The target is myb/SANT-like DNA-binding domain-containing protein 1 from Tephritidae.

Target sequence: MDAGKEKRKKRSQWHKEEVDLLLDLWEEKLPQLRGCKRNSHVYADMAVEMATRGFVFSANEIQVKIHNLTNKYRDEKKIVGPSGGTPSAWGHYNKVHQILGATSPLTWKQ

Starting nanobody, numbered sequentially: EVQLVESGGGLVQAGGSLRLSCVASGITISDNQLAWYRQPPGNERDWVATIYEDLTYYADSVKGRFTVSRDNAKNTLYLQMNSLEPEDTATYYCWDRDNNIWGQGTLVTVSS

Modelled complex:
């Protein structure tokens, strides 16, 4: 049954340049993503900005990618540990840490 | 032997029109995200237009003048360029984003 399974090409993985731009936009839009009860328009804005570089993704594809990057970061952070001992082998760890981990310098040690 | 081959470039006077073609072989480009880029002499490659499914996207500099389309039966991507200006002078490349394959380019020269 292999011949009848599918003929449609799967969408390729995100290229490095696409992820790099997404990470820059994510950092720029982070206050909006955290400050709004409804943030679907922020993902749509990111999709529009990606498209100005010829990188066309739906708002849903953007949201899913960010969710997956967030989950990957959380898993890698468990391995790296609180003190940042062993560096992550994941190439985007440092940039995602800059986005997600840099939000608590004013948090009191409670 | 997967390749994309552009054609239709040439010398045209300002205000004129050209239609570029990008023919794919060794792959099917229907449903893929396809784009045109251009590289002006001595400059970096710039995005021009993208087609994905039923949707088209254009750089601001070409919006309203250029139209991207495809003919899946001919496995061909097109760029209709109208109201050409000297700043449109460049080598034009097609790109199949999903396979990450570039064509060899076709030169467009727009003279005053």
């Amino acid at each position: 049954m292999d011949a009848g399974k599918e003929k449609r090409k799967k969408r390729s993985q995100w290229h490095k340049e696409e992820v790099d731009l997404l990470l820059d936009l994510w950092e720029e839009k982070l206050p909006q993503l955290r400050g709004c009860k409804r943030n679907s328009h922020v993902y749509a804005d990111m999709a529009v900005e990606m498209a100005t570089r010829g990188f066309v993704f739906s708002a849903n594809e953007i949201q899913v990618k960010i969710h997956n990057l967030t989950n990957k970061y959380r898993d890698e952070k468990k391995i790296v540990g609180p003190s940042g001992g062993t560096p992550s082998a994941w190439g985007h760890y440092n940039k995602v840490h800059q986005i997600l981990g840099a939000t608590s310098p004013l948090t009191w040690k409670q | 032997e997967v390749q994309l081959v552009e054609s239709g470039g040439g010398l045209v006077q300002a205000g004129g029109s050209l239609r570029l073609s990008c023919v794919a072989s060794g792959i099917t480009i229907s449903d893929n995200q396809l784009a045109w880029y251009r590289q002006p002499p001595g400059n970096e490659r710039d995005w021009v237009a993208t087609i994905y499914e039923d949707l088209t996207y254009y750089a601001d500099s070409v919006k309203g003048r250029f139209t991207v389309s495809r003919d899946n039966a001919k496995n061909t991507l097109y760029l209709q360029m109208n109201s050409l200006e000297p700043e449109d002078t460049a080598t034009y490349y097609c790109w199949d984003r999903d396979n990450n394959i570039w064509g060899q380019g076709t030169l467009v020269t727009v003279s005053s």

All structures and outcomes here come from a model that predicts and scores the interface, and none is confirmed by experiment.

What do the binder substitutions L55->S and N100->D do? In the starting design, the first reference, L55 in CDR2 has no stable target contact, while N100 in CDR3 rests against target H15.

Prediction: The candidate scores above the reference and replaces it. S55 stays free and D100 still meets H15, so these contacts do not explain the gain.

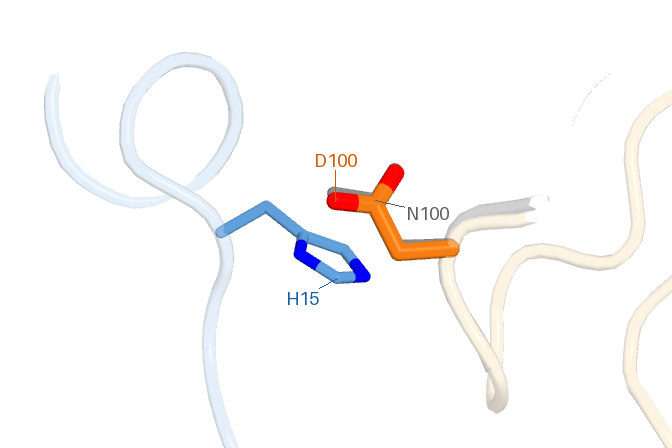
N100->D beside target H15, with the old side chain gray, the new one orange and the target blue. Throughout, dashed lines are the polar contacts of just the one model drawn; the text goes by what most predictions agree on, which may be fewer bonds.

How do N32->E and R97->W fare? N32 in CDR1 lacks a regular partner. R97 in CDR3 forms a salt bridge with target E18, hydrogen-bonds to Q13 and H15, and lies against H15 and F57.

Prediction: The pair is predicted to be very damaging. No reliable binding arrangement emerges, plausibly because tryptophan cannot replace arginine's charge pairing.

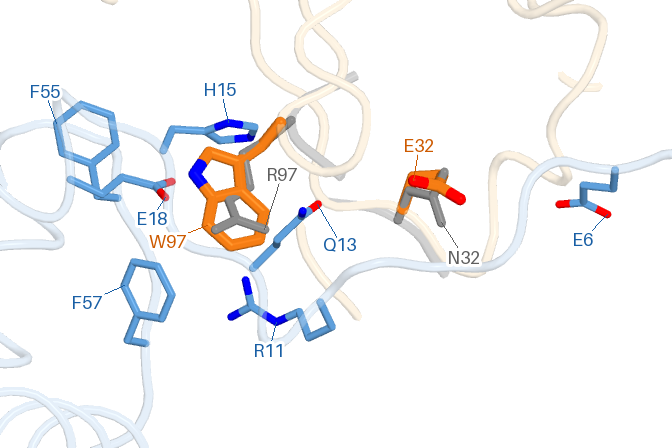
R97->W and N32->E overlaid on the reference pose, near target Q13, H15, E18 and F57.

What follows from Q33->I and N99->E? Q33 in CDR1 touches target V56 and hydrogen-bonds to its backbone, while N99 in CDR3 grazes target K7 and R8.

Prediction: The candidate scores far below the reference, and its placement is uncertain. Isoleucine's side chain cannot hydrogen-bond, which may contribute.

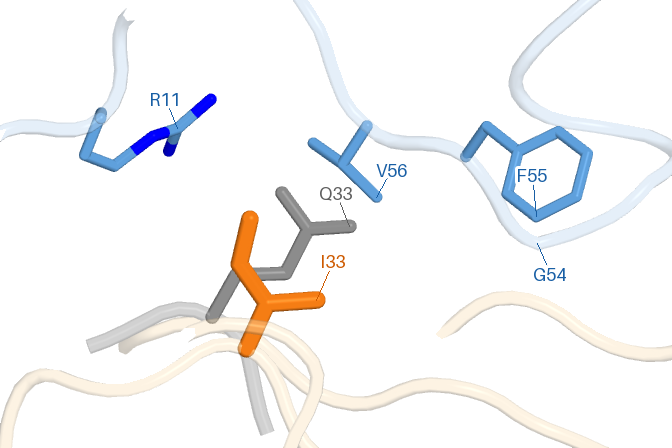
Q33->I with target R11, G54, F55 and V56.

What happens with W95->T and N99->W? W95 in CDR3 leans on target H15, and N99 only brushes the target.

Prediction: These substitutions are predicted to weaken binding greatly. No convincing complex forms, perhaps because threonine is too small to cover H15, though added bulk at 99 could also matter.

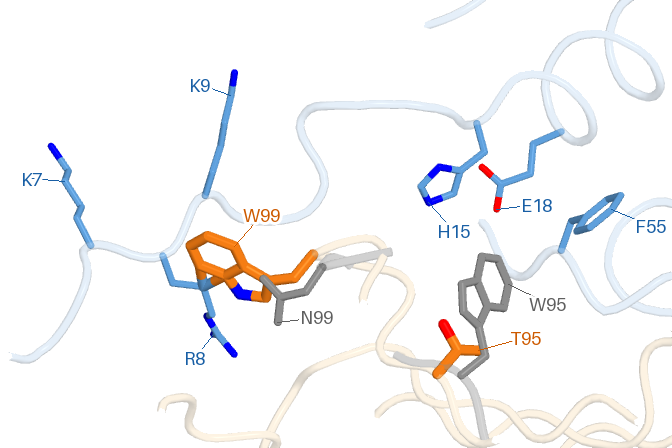
W95->T and N99->W with target K7, R8, H15 and F55.

What about Y52->N with D100->S? Y52 in CDR2 lies against target R11 and V56 and hydrogen-bonds to R11, while D100 touches target H15.

Prediction: The candidate is far inferior by the score and cannot be placed with confidence. Losing the ring between R11 and V56 is a possible cause.

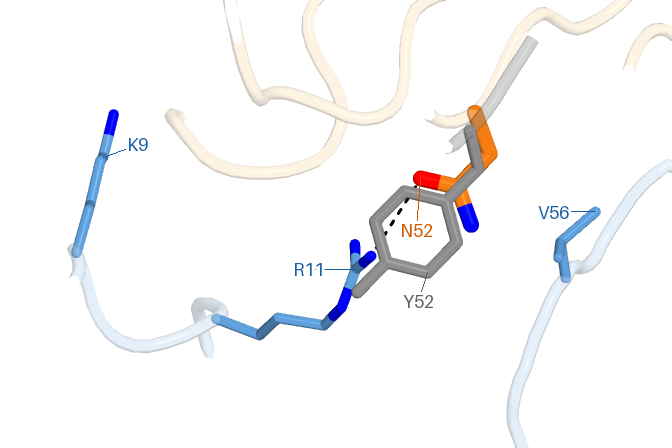
Y52->N with target K9, R11 and V56.

How does Y57->T with R97->L compare? Y57 in CDR2 covers target A51 and V56, and R97 pairs with target E18 amid its other contacts.

Prediction: Predicted binding is sharply diminished, with no dependable pose. Both candidates lacking R97 fare badly, suggesting that it matters, although each carries a second substitution.

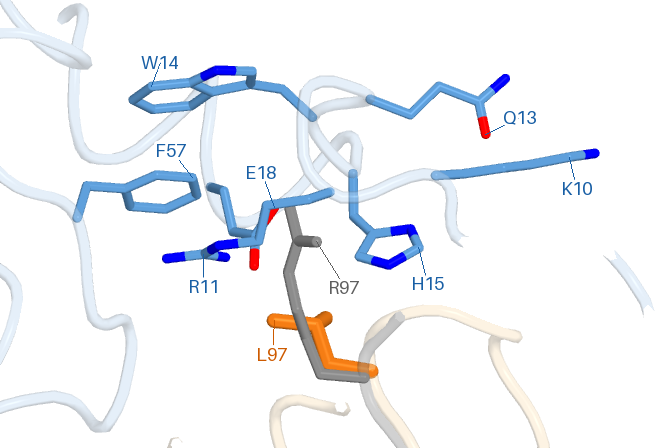
R97->L overlaid on the reference pose, near target Q13, H15, E18 and F57.

What comes of T28->Q and T50->H? T28 in CDR1 has no consistent contact, while T50 in CDR2 hydrogen-bonds to the backbone of target G54 in the reference.

Prediction: The pair scores far below the reference and leaves the binding mode unresolved. Histidine may be too large so near the target backbone.

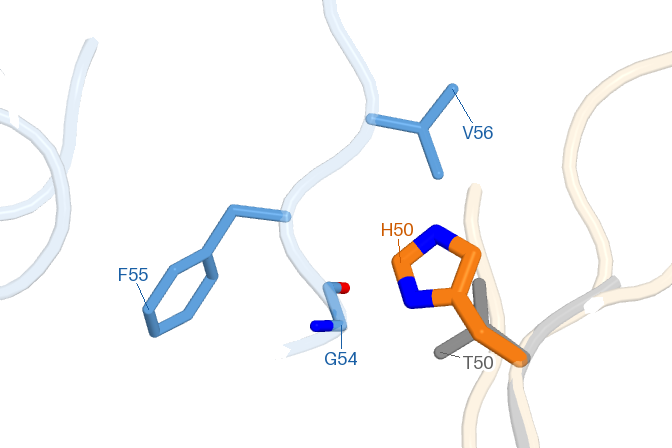
T50->H overlaid on the reference pose, beside target G54, F55 and V56.

What is the effect of D98->N and N99->S in CDR3? D98 lightly touches target K10 and R11, as N99 does K7 and R8.

Prediction: The candidate is inferior by the score. N98 keeps the light contacts, but S99 has no lasting partner. Binder T50 loses its bond to G54, Y52 leaves V56, and Y57 leaves A51. Removing a negative charge beside this basic stretch may be responsible.

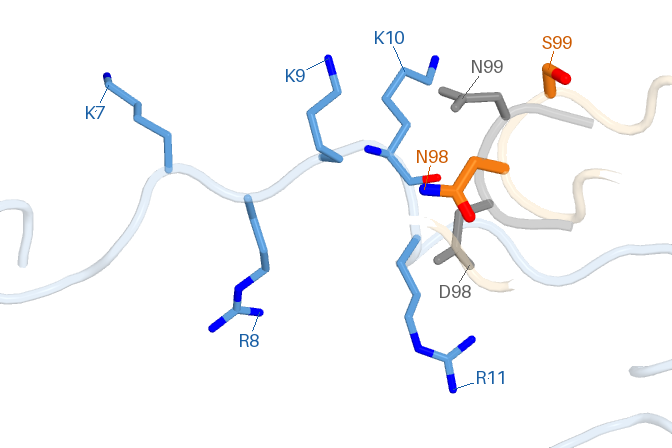
D98->N and N99->S along target K7 to R11.

What results from I29->L, N32->D and Y57->H? Neither CDR1 residue contacts the target consistently, whereas Y57 rests on target A51 and V56.

Prediction: The trio is predicted to be advantageous and joins the reference. H57 touches V56, while L29 and D32 remain unengaged. Binder D98 now settles against target R11, and N99 hydrogen-bonds to K10. The benefit may be indirect, and no single substitution can be credited.

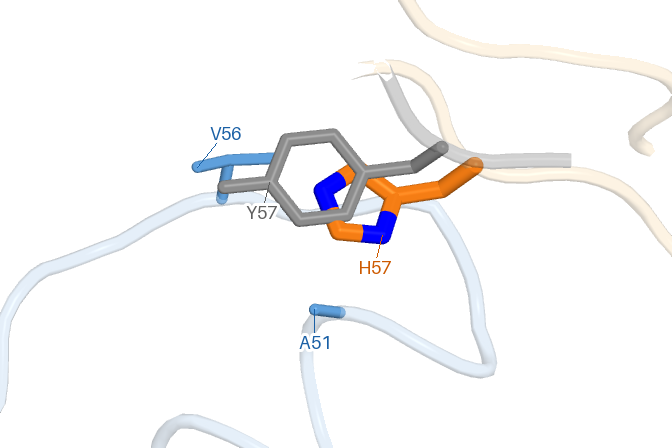
Y57->H with target A51 and V56.

Where do Q33->F and H57->L lead? Both old residues touch target V56, and Q33 also bonds to its backbone.

Prediction: They are predicted to be severely damaging, and no trustworthy pose is found. Like isoleucine earlier, phenylalanine cannot supply glutamine's hydrogen bond, a likely contributor.

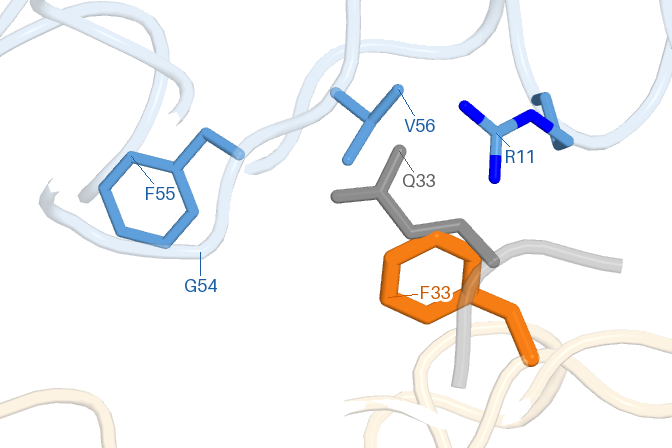
Q33->F with target R11, G54, F55 and V56.

How do Y52->K and D98->I perform? Y52 spans target R11 and V56 and hydrogen-bonds to R11, which D98 also touches.

Prediction: The candidate scores far below the reference. K52 gains a salt bridge to target E61 and a bond to the V56 backbone, and I98 lies against K10 and R11. However, binder T50 and N99 lose their hydrogen bonds. The new contacts apparently do not repay those losses and the missing ring and acid.

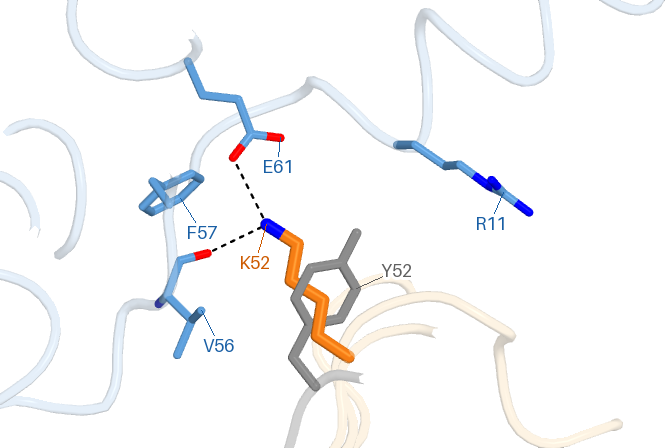
Y52->K with target R11, V56, F57 and E61.

What if the substitutions are S55->T and D98->R? S55 skims target V56, and D98 sits against target R11.

Prediction: Binding is predicted to weaken greatly. T55 is disengaged and R98 merely grazes K10. Binder D32 gains a salt bridge to R11, but T50, R97 and N99 lose hydrogen bonds. Arginine is probably repelled by this positive stretch.

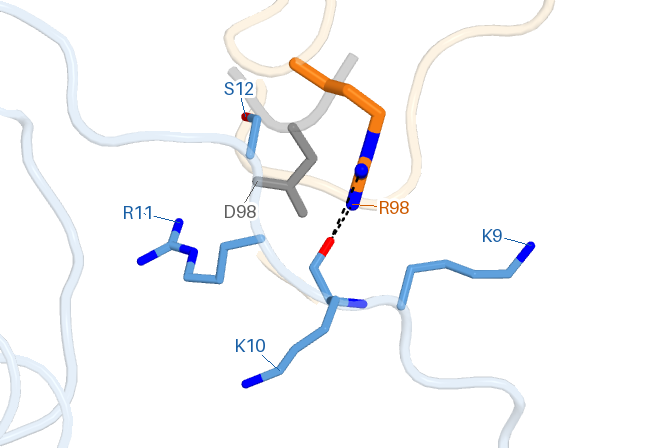
D98->R with target K9, K10, R11 and S12.

What do S30->E and Y52->F bring? S30 in CDR1 has no settled contact, while Y52 touches target V56 and hydrogen-bonds to R11.

Prediction: The pair is predicted to strengthen binding, and the candidate becomes the reference. F52 still lies against R11 and V56 without the hydrogen bond, suggesting that the hydroxyl is dispensable. The backbones of binder E30 and T28 now bond to target K7, perhaps helped by the added negative charge.

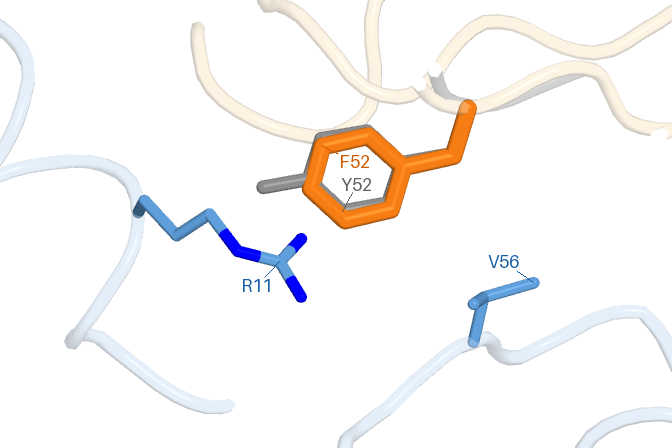
Y52->F with target R11 and V56.

How does the score respond to T28->L and D98->I? The T28 backbone bonds to target K7, and D98 now forms a salt bridge with target R11.

Prediction: The candidate is far inferior by the score. L28 only brushes K7, I98 rests on K10, and binder Q33 and T50 lose their bonds to the target backbone. Losing the acid at 98 is again a plausible cause.

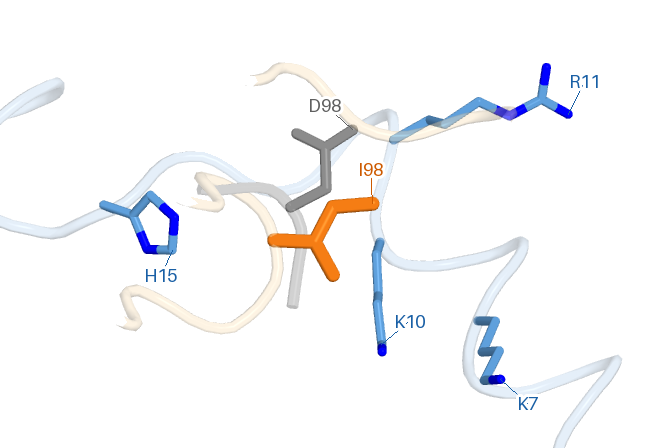
D98->I with target K7, K10, R11 and H15.

What changes with E30->N and F52->L? E30 bonds through its backbone to target K7, and F52 contacts target R11 and V56.

Prediction: The pair is predicted to diminish binding greatly. L52 keeps the same neighbors, but N30 disengages, binder T28 and D32 lose their links to K7, and Q33 loses its bond to V56. Either the missing charge or the missing ring could be responsible.

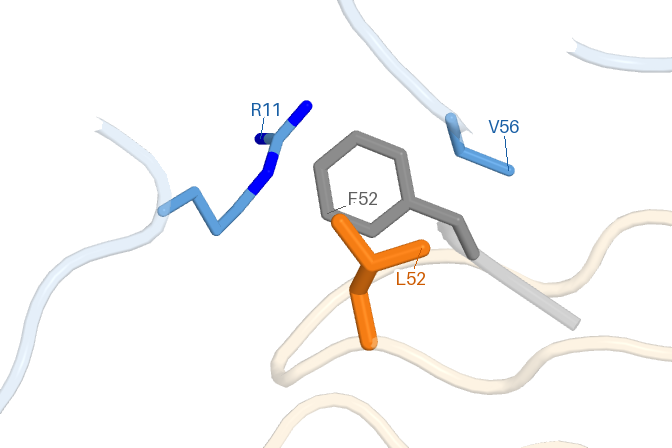
F52->L with target R11 and V56.

What do T50->Y and F52->D produce? T50 nestles against target G54 and bonds to its backbone, while F52 covers target R11 and V56.

Prediction: The candidate scores far below the reference. The binder shifts, with Y50 on V56 and D52 lacking a stable partner. New contacts appear elsewhere, but CDR1 loses its bonds to target K7. Extra bulk at 50 and the lost ring at 52 may together unseat the binder.

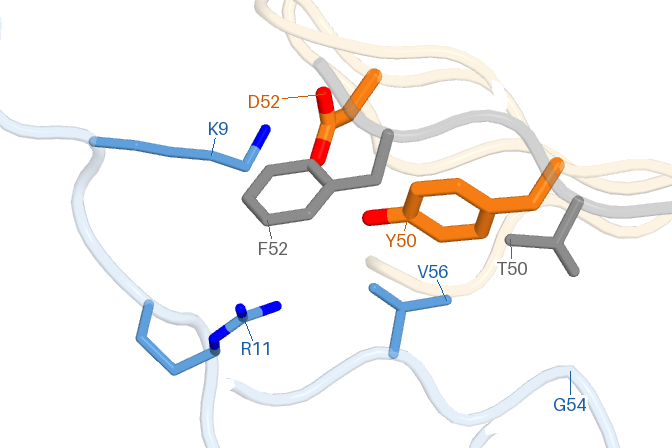
T50->Y and F52->D with target K9, R11, G54 and V56.

The best design overall carries I29->L, S30->E, N32->D, Y52->F, L55->S, Y57->H and N100->D. It scores far above the start, and its predicted interface is moderately confident.

Final sequence: EVQLVESGGGLVQAGGSLRLSCVASGITLEDDQLAWYRQPPGNERDWVATIFEDSTHYADSVKGRFTVSRDNAKNTLYLQMNSLEPEDTATYYCWDRDNDIWGQGTLVTVSS

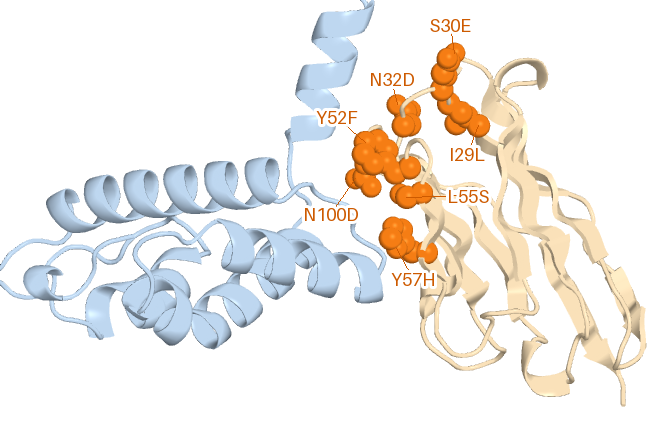
The final complex, with the target pale blue, the binder pale orange and the substituted side chains as orange spheres.

The predictions favor a binder that meets the target's basic K7 to R11 stretch with acidic residues: D32 pairs with K7, D98 pairs with R11, and E30 lies nearby, while N99 bonds to K10. Around target H15 and E18, they favor arginine at 97 and a broad aromatic at 95. Along target A51 to V56, they favor hydrogen bonds to the backbone from Q33 and a compact T50, with the rings of framework W47, F52 and H57 providing packing.

Because the substitutions always come in groups, these preferences are inferences. On that footing, the predictions argue against removing the charge at 97, a neutral or positive residue at 98, a hydrophobic residue at 33, bulk at 50, and losing the ring at 52 or 95.